The target was a thioesterase superfamily protein from Oscillospiraceae.

Target sequence: MFKTKITVRYCEVDSMGVVHHSRYFPWFEVGRTEFFKTSGMSYREVEENDVLLPLLDCYCKFIKGAKYQDDVWIEVNLKKLGVAKCVFEYNVIRDDGELLATGYTTHGFTDRKFKPLNLLKKYPEIYACIKNLQSFNNEA

Starting nanobody, numbered sequentially along the chain rather than by an antibody scheme: QVQLVESGGGLVQAGGSLRLSCAASGFTFSRRVMYWYRQAPGKEREWVAAILRNGDTAEYADSVKGRFTISRDNAKNTVYLQMNSLKPEDTAVYYCYVINGGKYWGQGTQVTVSA

Structure prediction before any mutation:
């Protein structure tokens, strides 16, 4: 599974030294953004081609808290790819192997006016790049 | 520096076959989708096929489905286009293409299909 390292920062924790639950979605975004680059296109490059990936829904299950100075790994995979939407899945794992959180995000494919589009039919080049993310584990 | 060099074009009669090759360098070939495009005289460049990094998944334009097969050899950094049942409408310059933080094209190879 693709992974990205984050060290928990002081501004991310509450007065008890535990990471506020809202910080896990920005961590998912960091992992997703780095994972997406392995397609050969960045999020920015996709948007420059008039394709947006708006968030449709998200989910996070909080299992165990992260603390200031913890090193955590954000694992990311493309769980599902359709012609109109895709689903990324996530694990947050502390450096000692403890599973801290799991989740997913669902994204639509739209034009710049947020009108849904069929990515395979309209932008087969971009669809191929996104589908290429599903093959990542074959290199590991 | 990304380089893409196509070869294997030529003149062929309708119903015939050709195999194009594209030698790639200057990027991690095994991680990238590779593409073939073509441009007929007086027309815009059009997408023909794409192959994902492991070679097991390919996508094709409707106009070539069932006749063309894209493949790759990651050990040789080479992508191929097997073109069967060629038609005069397939006459074009064929380009190898990759997206690698930018868009990169080969010089092209001419395919001419005579009636």
């Amino acid at each position: 599974m693709f992974k990205t390292k984050i060290t928990v920062r002081y501004c991310e924790v509450d007065s008890m030294g535990v990471v506020h639950h809202s910080r896990y979605f920005p961590w998912f975004e960091v992992g997703r953004t780095e994972f997406f680059k392995t397609s050969g296109m960045s999020y920015r490059e996709v948007e420059e081609n008039d394709v947006l990936l708006p968030l449709l829904d998200c989910y996070c299950k909080f299992i165990k808290g992260a603390k200031y100075q913890d090193d955590v790994w954000i694992e990311v995979n493309l769980k599902k790819l359709g012609v109109a939407k895709c689903v990324f899945e996530y694990n947050v794992i502390r450096d000692d192997g403890e599973l801290l959180a799991t989740g997913y995000t669902t994204h639509g494919f739209t034009d710049r006016k947020f009108k849904p589009l069929n990515l395979l039919k309209k932008y087969p080049e971009i669809y191929a790049c996104i589908k290429n993310l599903q093959s990542f584990n074959n290199e590991a | 520096q990304v380089q893409l060099v196509e070869s294997g074009g030529g003149l062929v009669q309708a119903g015939g076959s050709l195999r194009l090759s594209c030698a790639a360098s200057g990027f991690t070939f095994s991680r990238r989708v590779m593409y073939w495009y073509r441009q007929a005289p007086g027309k815009e460049r059009e997408w023909v096929a794409a192959i994902l990094r492991n070679g097991d998944t390919a996508e094709y334009a409707d106009s070539v489905k069932g006749r063309f097969t894209i493949s790759r050899d990651n050990a040789k950094n080479t992508v191929y286009l097997q073109m069967n049942s060629l038609k005069p409408e397939d006459t074009a310059v064929y380009y190898c293409y990759v997206i690698n933080g930018g868009k990169y094209w080969g010089q092209g190879t001419q395919v001419t299909v005579s009636a």

All structures and outcomes described here were computed, not measured.

## Round 1: R31P/R53V

Substituting R31P in CDR1 and R53V in CDR2 caused a large predicted loss, with no reliable binding pose. In the starting binder, both arginines made backbone hydrogen bonds to target N132. R53 also lay against N132, S135 and F136 and hydrogen-bonded to the S135 backbone. Valine may have been too short to span these helical residues, while proline could have distorted CDR1. The starting design remained the running best.

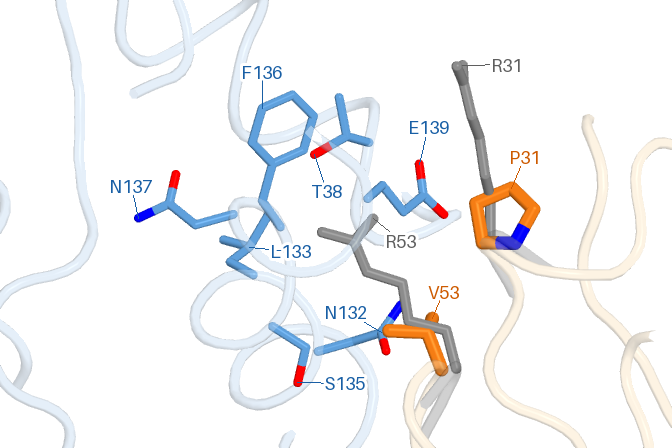
R31P/R53V overlaid on the earlier pose near target N132, S135 and F136, with old side chains gray, new ones orange and target residues blue. The close-ups each come from a single predicted structure, whose polar contacts are dashed; a bond that most other predictions lack is treated as absent in the text.

## Round 2: R53M/Y97F

With R53M/Y97F, predicted affinity was far lower, and the binder could not be placed with confidence. Methionine kept a long side chain at 53 but lacked arginine's charged, hydrogen-bonding tip. In CDR3, Y97 had hydrogen-bonded to target E125, and phenylalanine lacked the necessary hydroxyl. Either polar loss could have contributed.

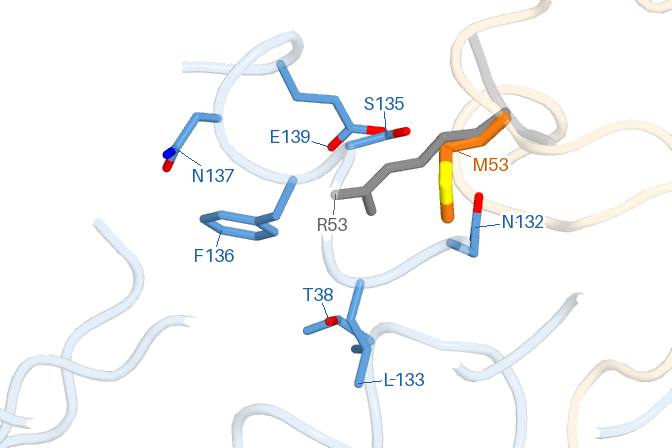
R53M superimposed on the earlier pose, beside target N132, S135, F136 and E139.

## Round 3: T57D/N100D

Predicted affinity increased with T57D/N100D. In CDR2, T57 had rested against target K131, whereas D57 only grazed it. In CDR3, residue 100 brushed target G40 both before and after. Direct contacts therefore did not explain the gain, although a negative charge near K131 might have helped at a distance. Both substitutions were carried forward in the new running best, in which binder R53 formed a salt bridge with target E139.

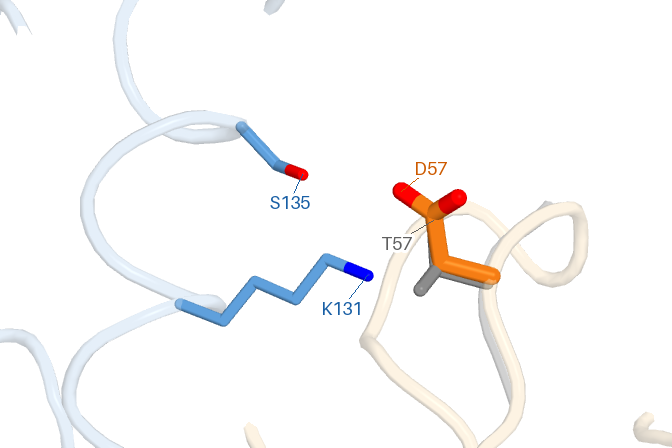
T57D with target K131 and S135.

## Round 4: R31S/R53W

The modelled interaction became much weaker with R31S/R53W, and no dependable pose emerged. Serine could in principle have kept the backbone hydrogen bond from position 31 to target N132. Tryptophan, however, replaced a flexible, charged chain with a rigid ring system unable to form the E139 salt bridge. This made position 53 the likelier cause.

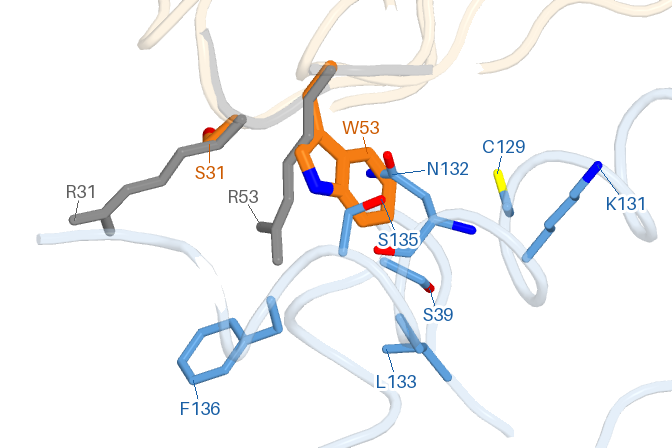
R31S/R53W placed on the earlier pose, near target N132, S135 and F136.

## Round 5: L52S/R53L

L52S/R53L ranked far worse. Binder L52 had packed against target K131 and N132, next to the stretch covered by R53. Serine offered little nonpolar surface at 52, and leucine lacked both reach and charge at 53. Together they probably weakened the hold of CDR2 on the helix, though the pose was too uncertain to show how.

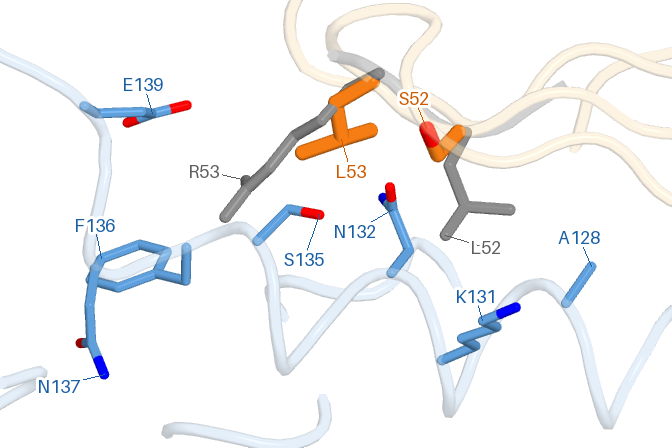
L52S/R53L overlaid on the earlier pose, with target K131, N132, S135 and E139.

## Round 6: Y35L/K103T

Y35L/K103T left predicted affinity essentially unchanged. In CDR1, Y35 had hydrogen-bonded to the backbone of target E125 and packed against E125 and A128; leucine kept only the E125 packing. In CDR3, K103 had hydrogen-bonded to target N49, while threonine made no lasting contact.

New packing appeared elsewhere, with binder W47 against target L120, E59 against Y127 and I99 against C129. The two hydrogen bonds thus seemed dispensable, or their loss was offset by this adjustment. The running best stayed as it was.

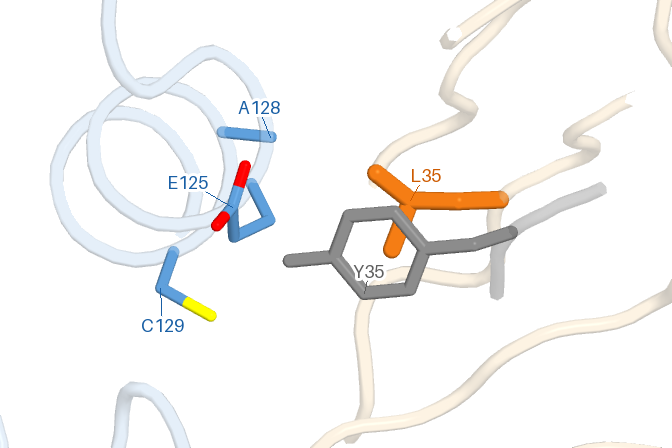
Y35L alongside target E125, A128 and C129.

## Round 7: V33P/R53Y

A large predicted loss followed V33P/R53Y, which had no trustworthy pose. V33 in CDR1 had sat against target A128 and N132. Proline was similar in size but would have constrained the backbone and removed its amide hydrogen. Tyrosine at 53 could donate a hydrogen bond, yet had no positive charge for target E139. Either change might have been responsible.

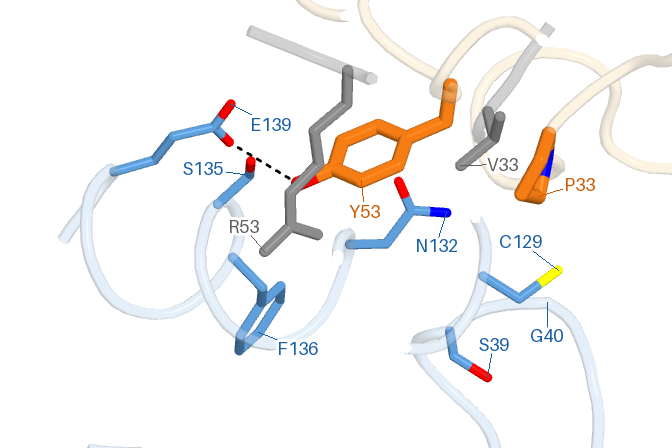
V33P/R53Y near target C129, N132, S135 and F136.

## Round 8: Y35F/I99Y

Predicted affinity decreased sharply with Y35F/I99Y, and the binder's position became uncertain. Phenylalanine removed the hydroxyl at 35, but leucine had also done so in round 6 without a net penalty. Suspicion therefore fell on CDR3, where I99 had packed against target M41 and a larger tyrosine ring may not have fitted.

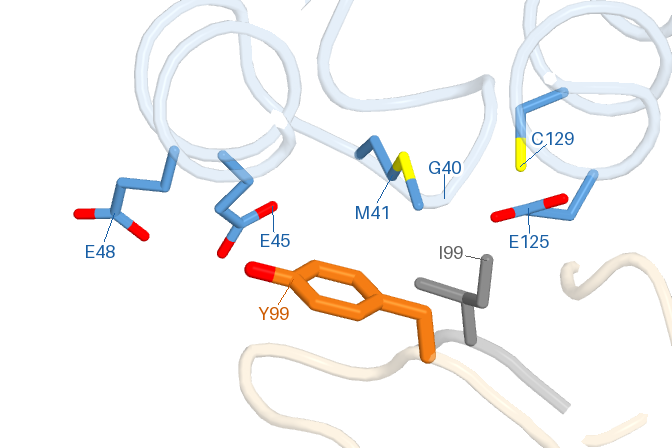
I99Y with target G40, M41, E125 and C129.

## Round 9: A50L/N54G

The CDR2 pair A50L/N54G ranked worse. A50 had made only glancing contact with target A128, and leucine now packed against it. N54 had just reached target S135, whereas glycine had no persistent contact. The added packing did not yield a better design, and the contacts alone did not explain why. Leucine may have crowded the interface, or glycine may have loosened the loop.

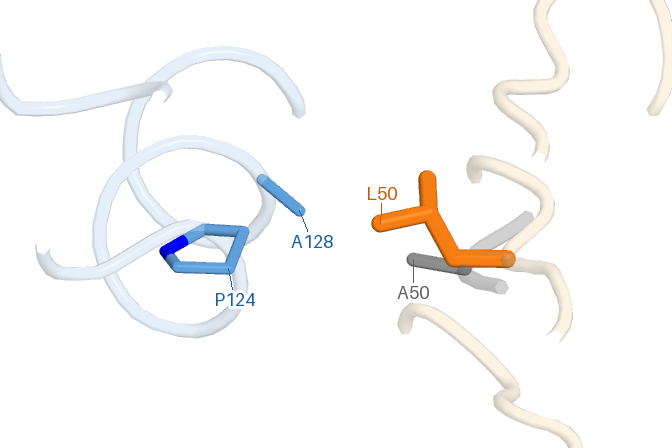
A50L beside target P124 and A128.

## Round 10: A50V/L52F

For A50V/L52F, predicted affinity was much lower, with no convincing pose. Both substitutions added bulk against the same helix, at 50 near target A128 and at 52 where leucine had met K131 and N132. Both also kept their sites nonpolar, so a poor fit of shape was the more plausible explanation.

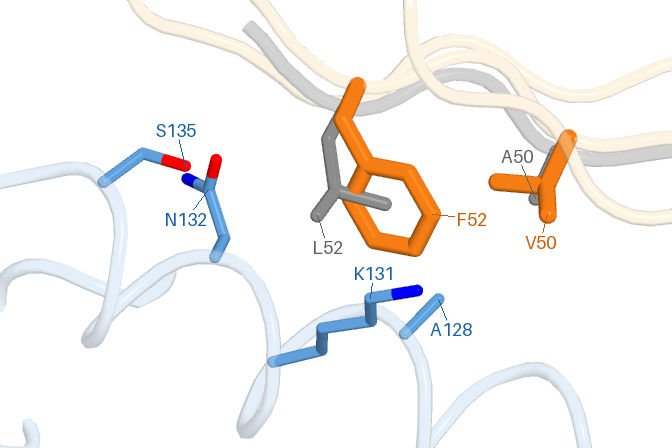
A50V/L52F with target A128, K131, N132 and S135.

## Round 11: Y35W/R53L

Y35W/R53L made the modelled interaction far weaker and left the pose unresolved. Tryptophan enlarged the ring that had lain against target E125 and A128, while leucine again removed the charge that had paired with E139. Every variant lacking R53 had fared this badly, which suggested a need for arginine, although it was never replaced alone.

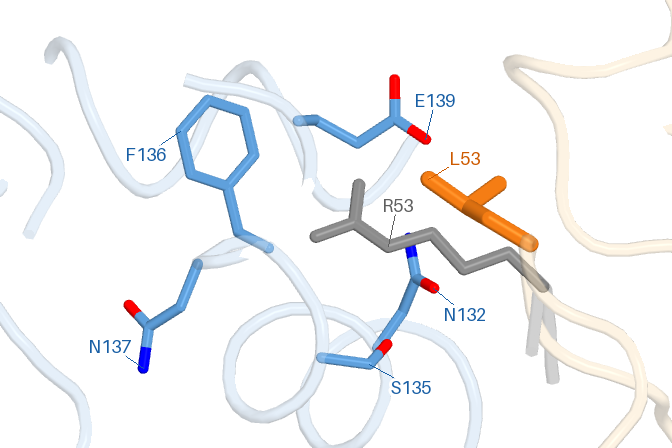
R53L near target N132, S135, F136 and E139.

## Round 12: V33F/D57V

The variant V33F/D57V showed a large predicted loss and could not be positioned reliably. Phenylalanine may have been too big for the space that V33 occupied against target A128 and N132. Valine at 57 also removed the negative charge near target K131, so crowding and electrostatics could not be separated.

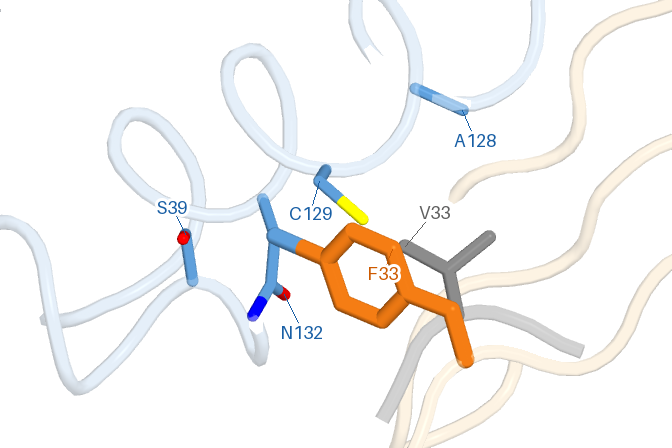
V33F among target S39, A128, C129 and N132.

## Round 13: Y35W/Y97Q

Predicted affinity decreased with Y35W/Y97Q. W35 still packed against target E125 and A128 but lost tyrosine's hydrogen bond to the E125 backbone. Q97 formed a hydrogen bond with E125, which Y97 only skimmed in the running best. Elsewhere, binder I99 gained contact with target C129, while W47 lost its packing on P124 and K103 its hydrogen bond to N49.

The larger ring may have shifted the binder at a cost the new contacts did not repay. Still, a pose survived with W35, pointing to R53L as the main problem in round 11.

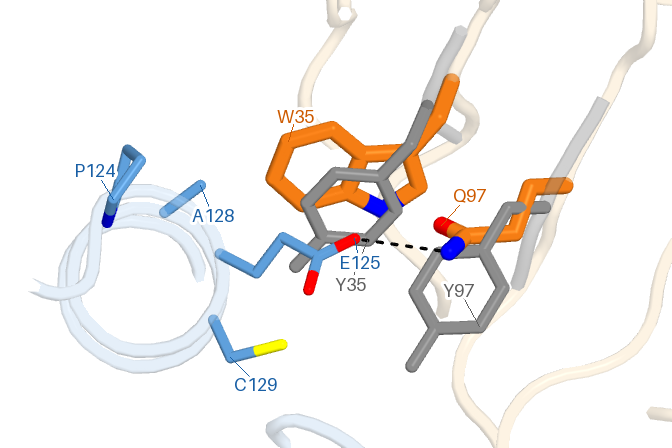
Y35W/Y97Q with target P124, E125, A128 and C129.

## Round 14: L52S/D100R

L52S/D100R ranked far worse, and no credible pose was found. Serine again removed the leucine that had covered target K131 and N132, this time with R53 intact. Arginine at 100 reversed the charge and added bulk at a position that had hardly contacted target G40. The result was consistent with a need for L52, but the charge reversal could also have mattered.

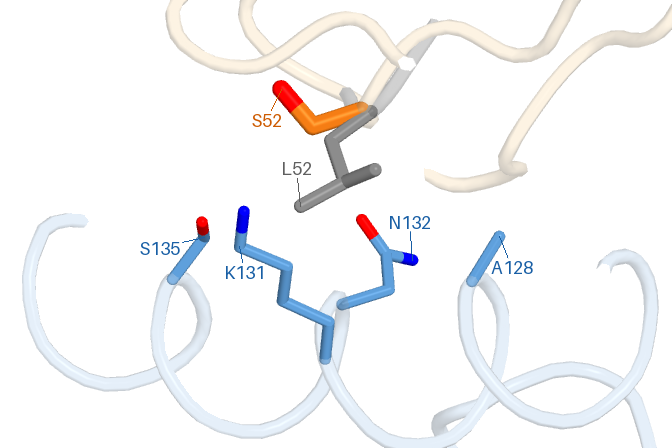
L52S superimposed on the earlier pose, beside target A128, K131 and N132.

## Round 15: R31L/N54L

R31L/N54L produced a predicted gain. L31 kept the backbone hydrogen bond to target N132 and added packing against F136. L54 packed against target S135, which asparagine had only brushed. Both leucines thus extended contact along the helix without sacrificing R53, a likely reason for the gain, although their separate contributions were unknown. Both were carried forward in the new running best.

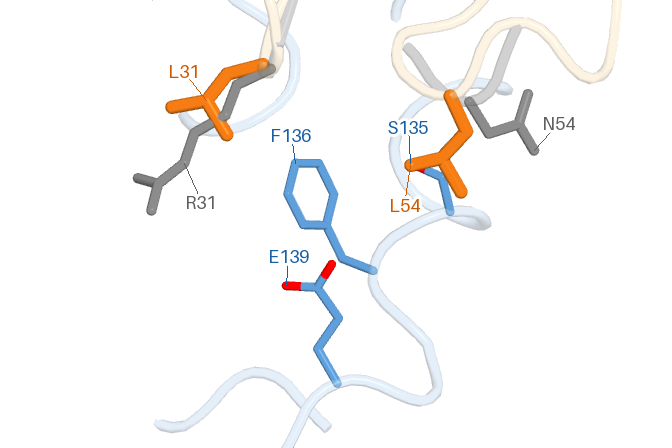
R31L/N54L with target S135, F136 and E139.

## Round 16: L52T/E59R

With L52T/E59R, the modelled interaction became much weaker and the pose was no longer well defined. L52 had packed against target A128, K131 and N132, a patch that the shorter, more polar threonine would cover less well. E59, also in CDR2, had lain against target Y127 and formed a salt bridge with K131. Arginine would have turned that attraction into repulsion. Neither substitution was kept.

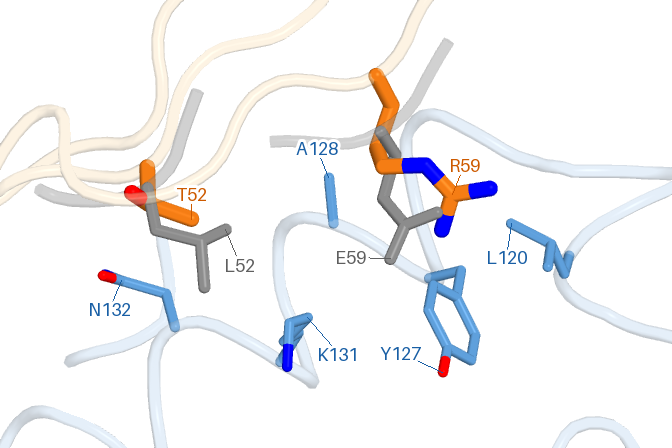
L52T/E59R near target Y127, A128, K131 and N132.

## The resulting design

The overall best was the round 15 design, carrying R31L/N54L/T57D/N100D. It ranked far better than the starting nanobody, and its interface was predicted with moderate confidence.

Final sequence: QVQLVESGGGLVQAGGSLRLSCAASGFTFSLRVMYWYRQAPGKEREWVAAILRLGDDAEYADSVKGRFTISRDNAKNTVYLQMNSLKPEDTAVYYCYVIDGGKYWGQGTQVTVSA

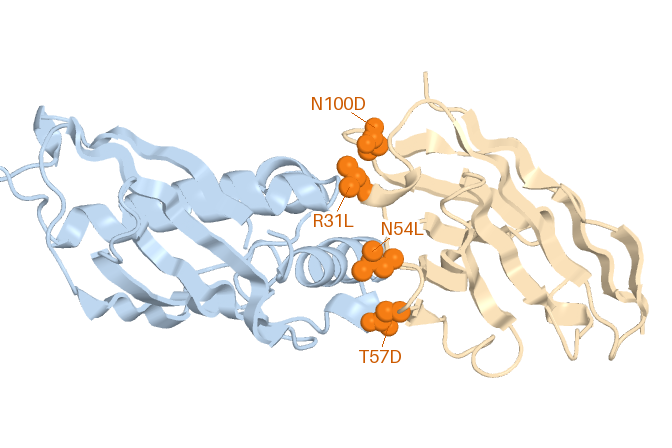
The final complex, with the target pale blue, the binder pale orange and the side chains that differ from the start shown as orange spheres.

## What the target asked of a binder

The predictions favored a binder that covered the helical surface from target P124 to F136. At its center, they favored binder R53, long enough to lie along N132, S135 and F136 and charged to pair with E139. Medium-sized aliphatic side chains suited the surrounding positions: V33 and L52 against A128 and N132, L31 against F136, and L54 against S135. Acidic residues suited 57 and 59, both of which formed salt bridges with target K131 in the final model.

Binder Y35 and Y37 hydrogen-bonded to target E125, W47 rested on P124, and I99 packed against M41 and E125. Of these, Y37 and W47 were never varied, while the hydrogen bond from Y35, like that from K103, appeared negotiable.

The predictions argued against replacing R53 or L52, adding bulk at 33, 50 or 99, placing proline at 31 or 33, and making 59 or 100 positive. Because substitutions always came in pairs, these preferences remained inferences, best supported at 52 and 53, where different replacements repeatedly accompanied large predicted losses.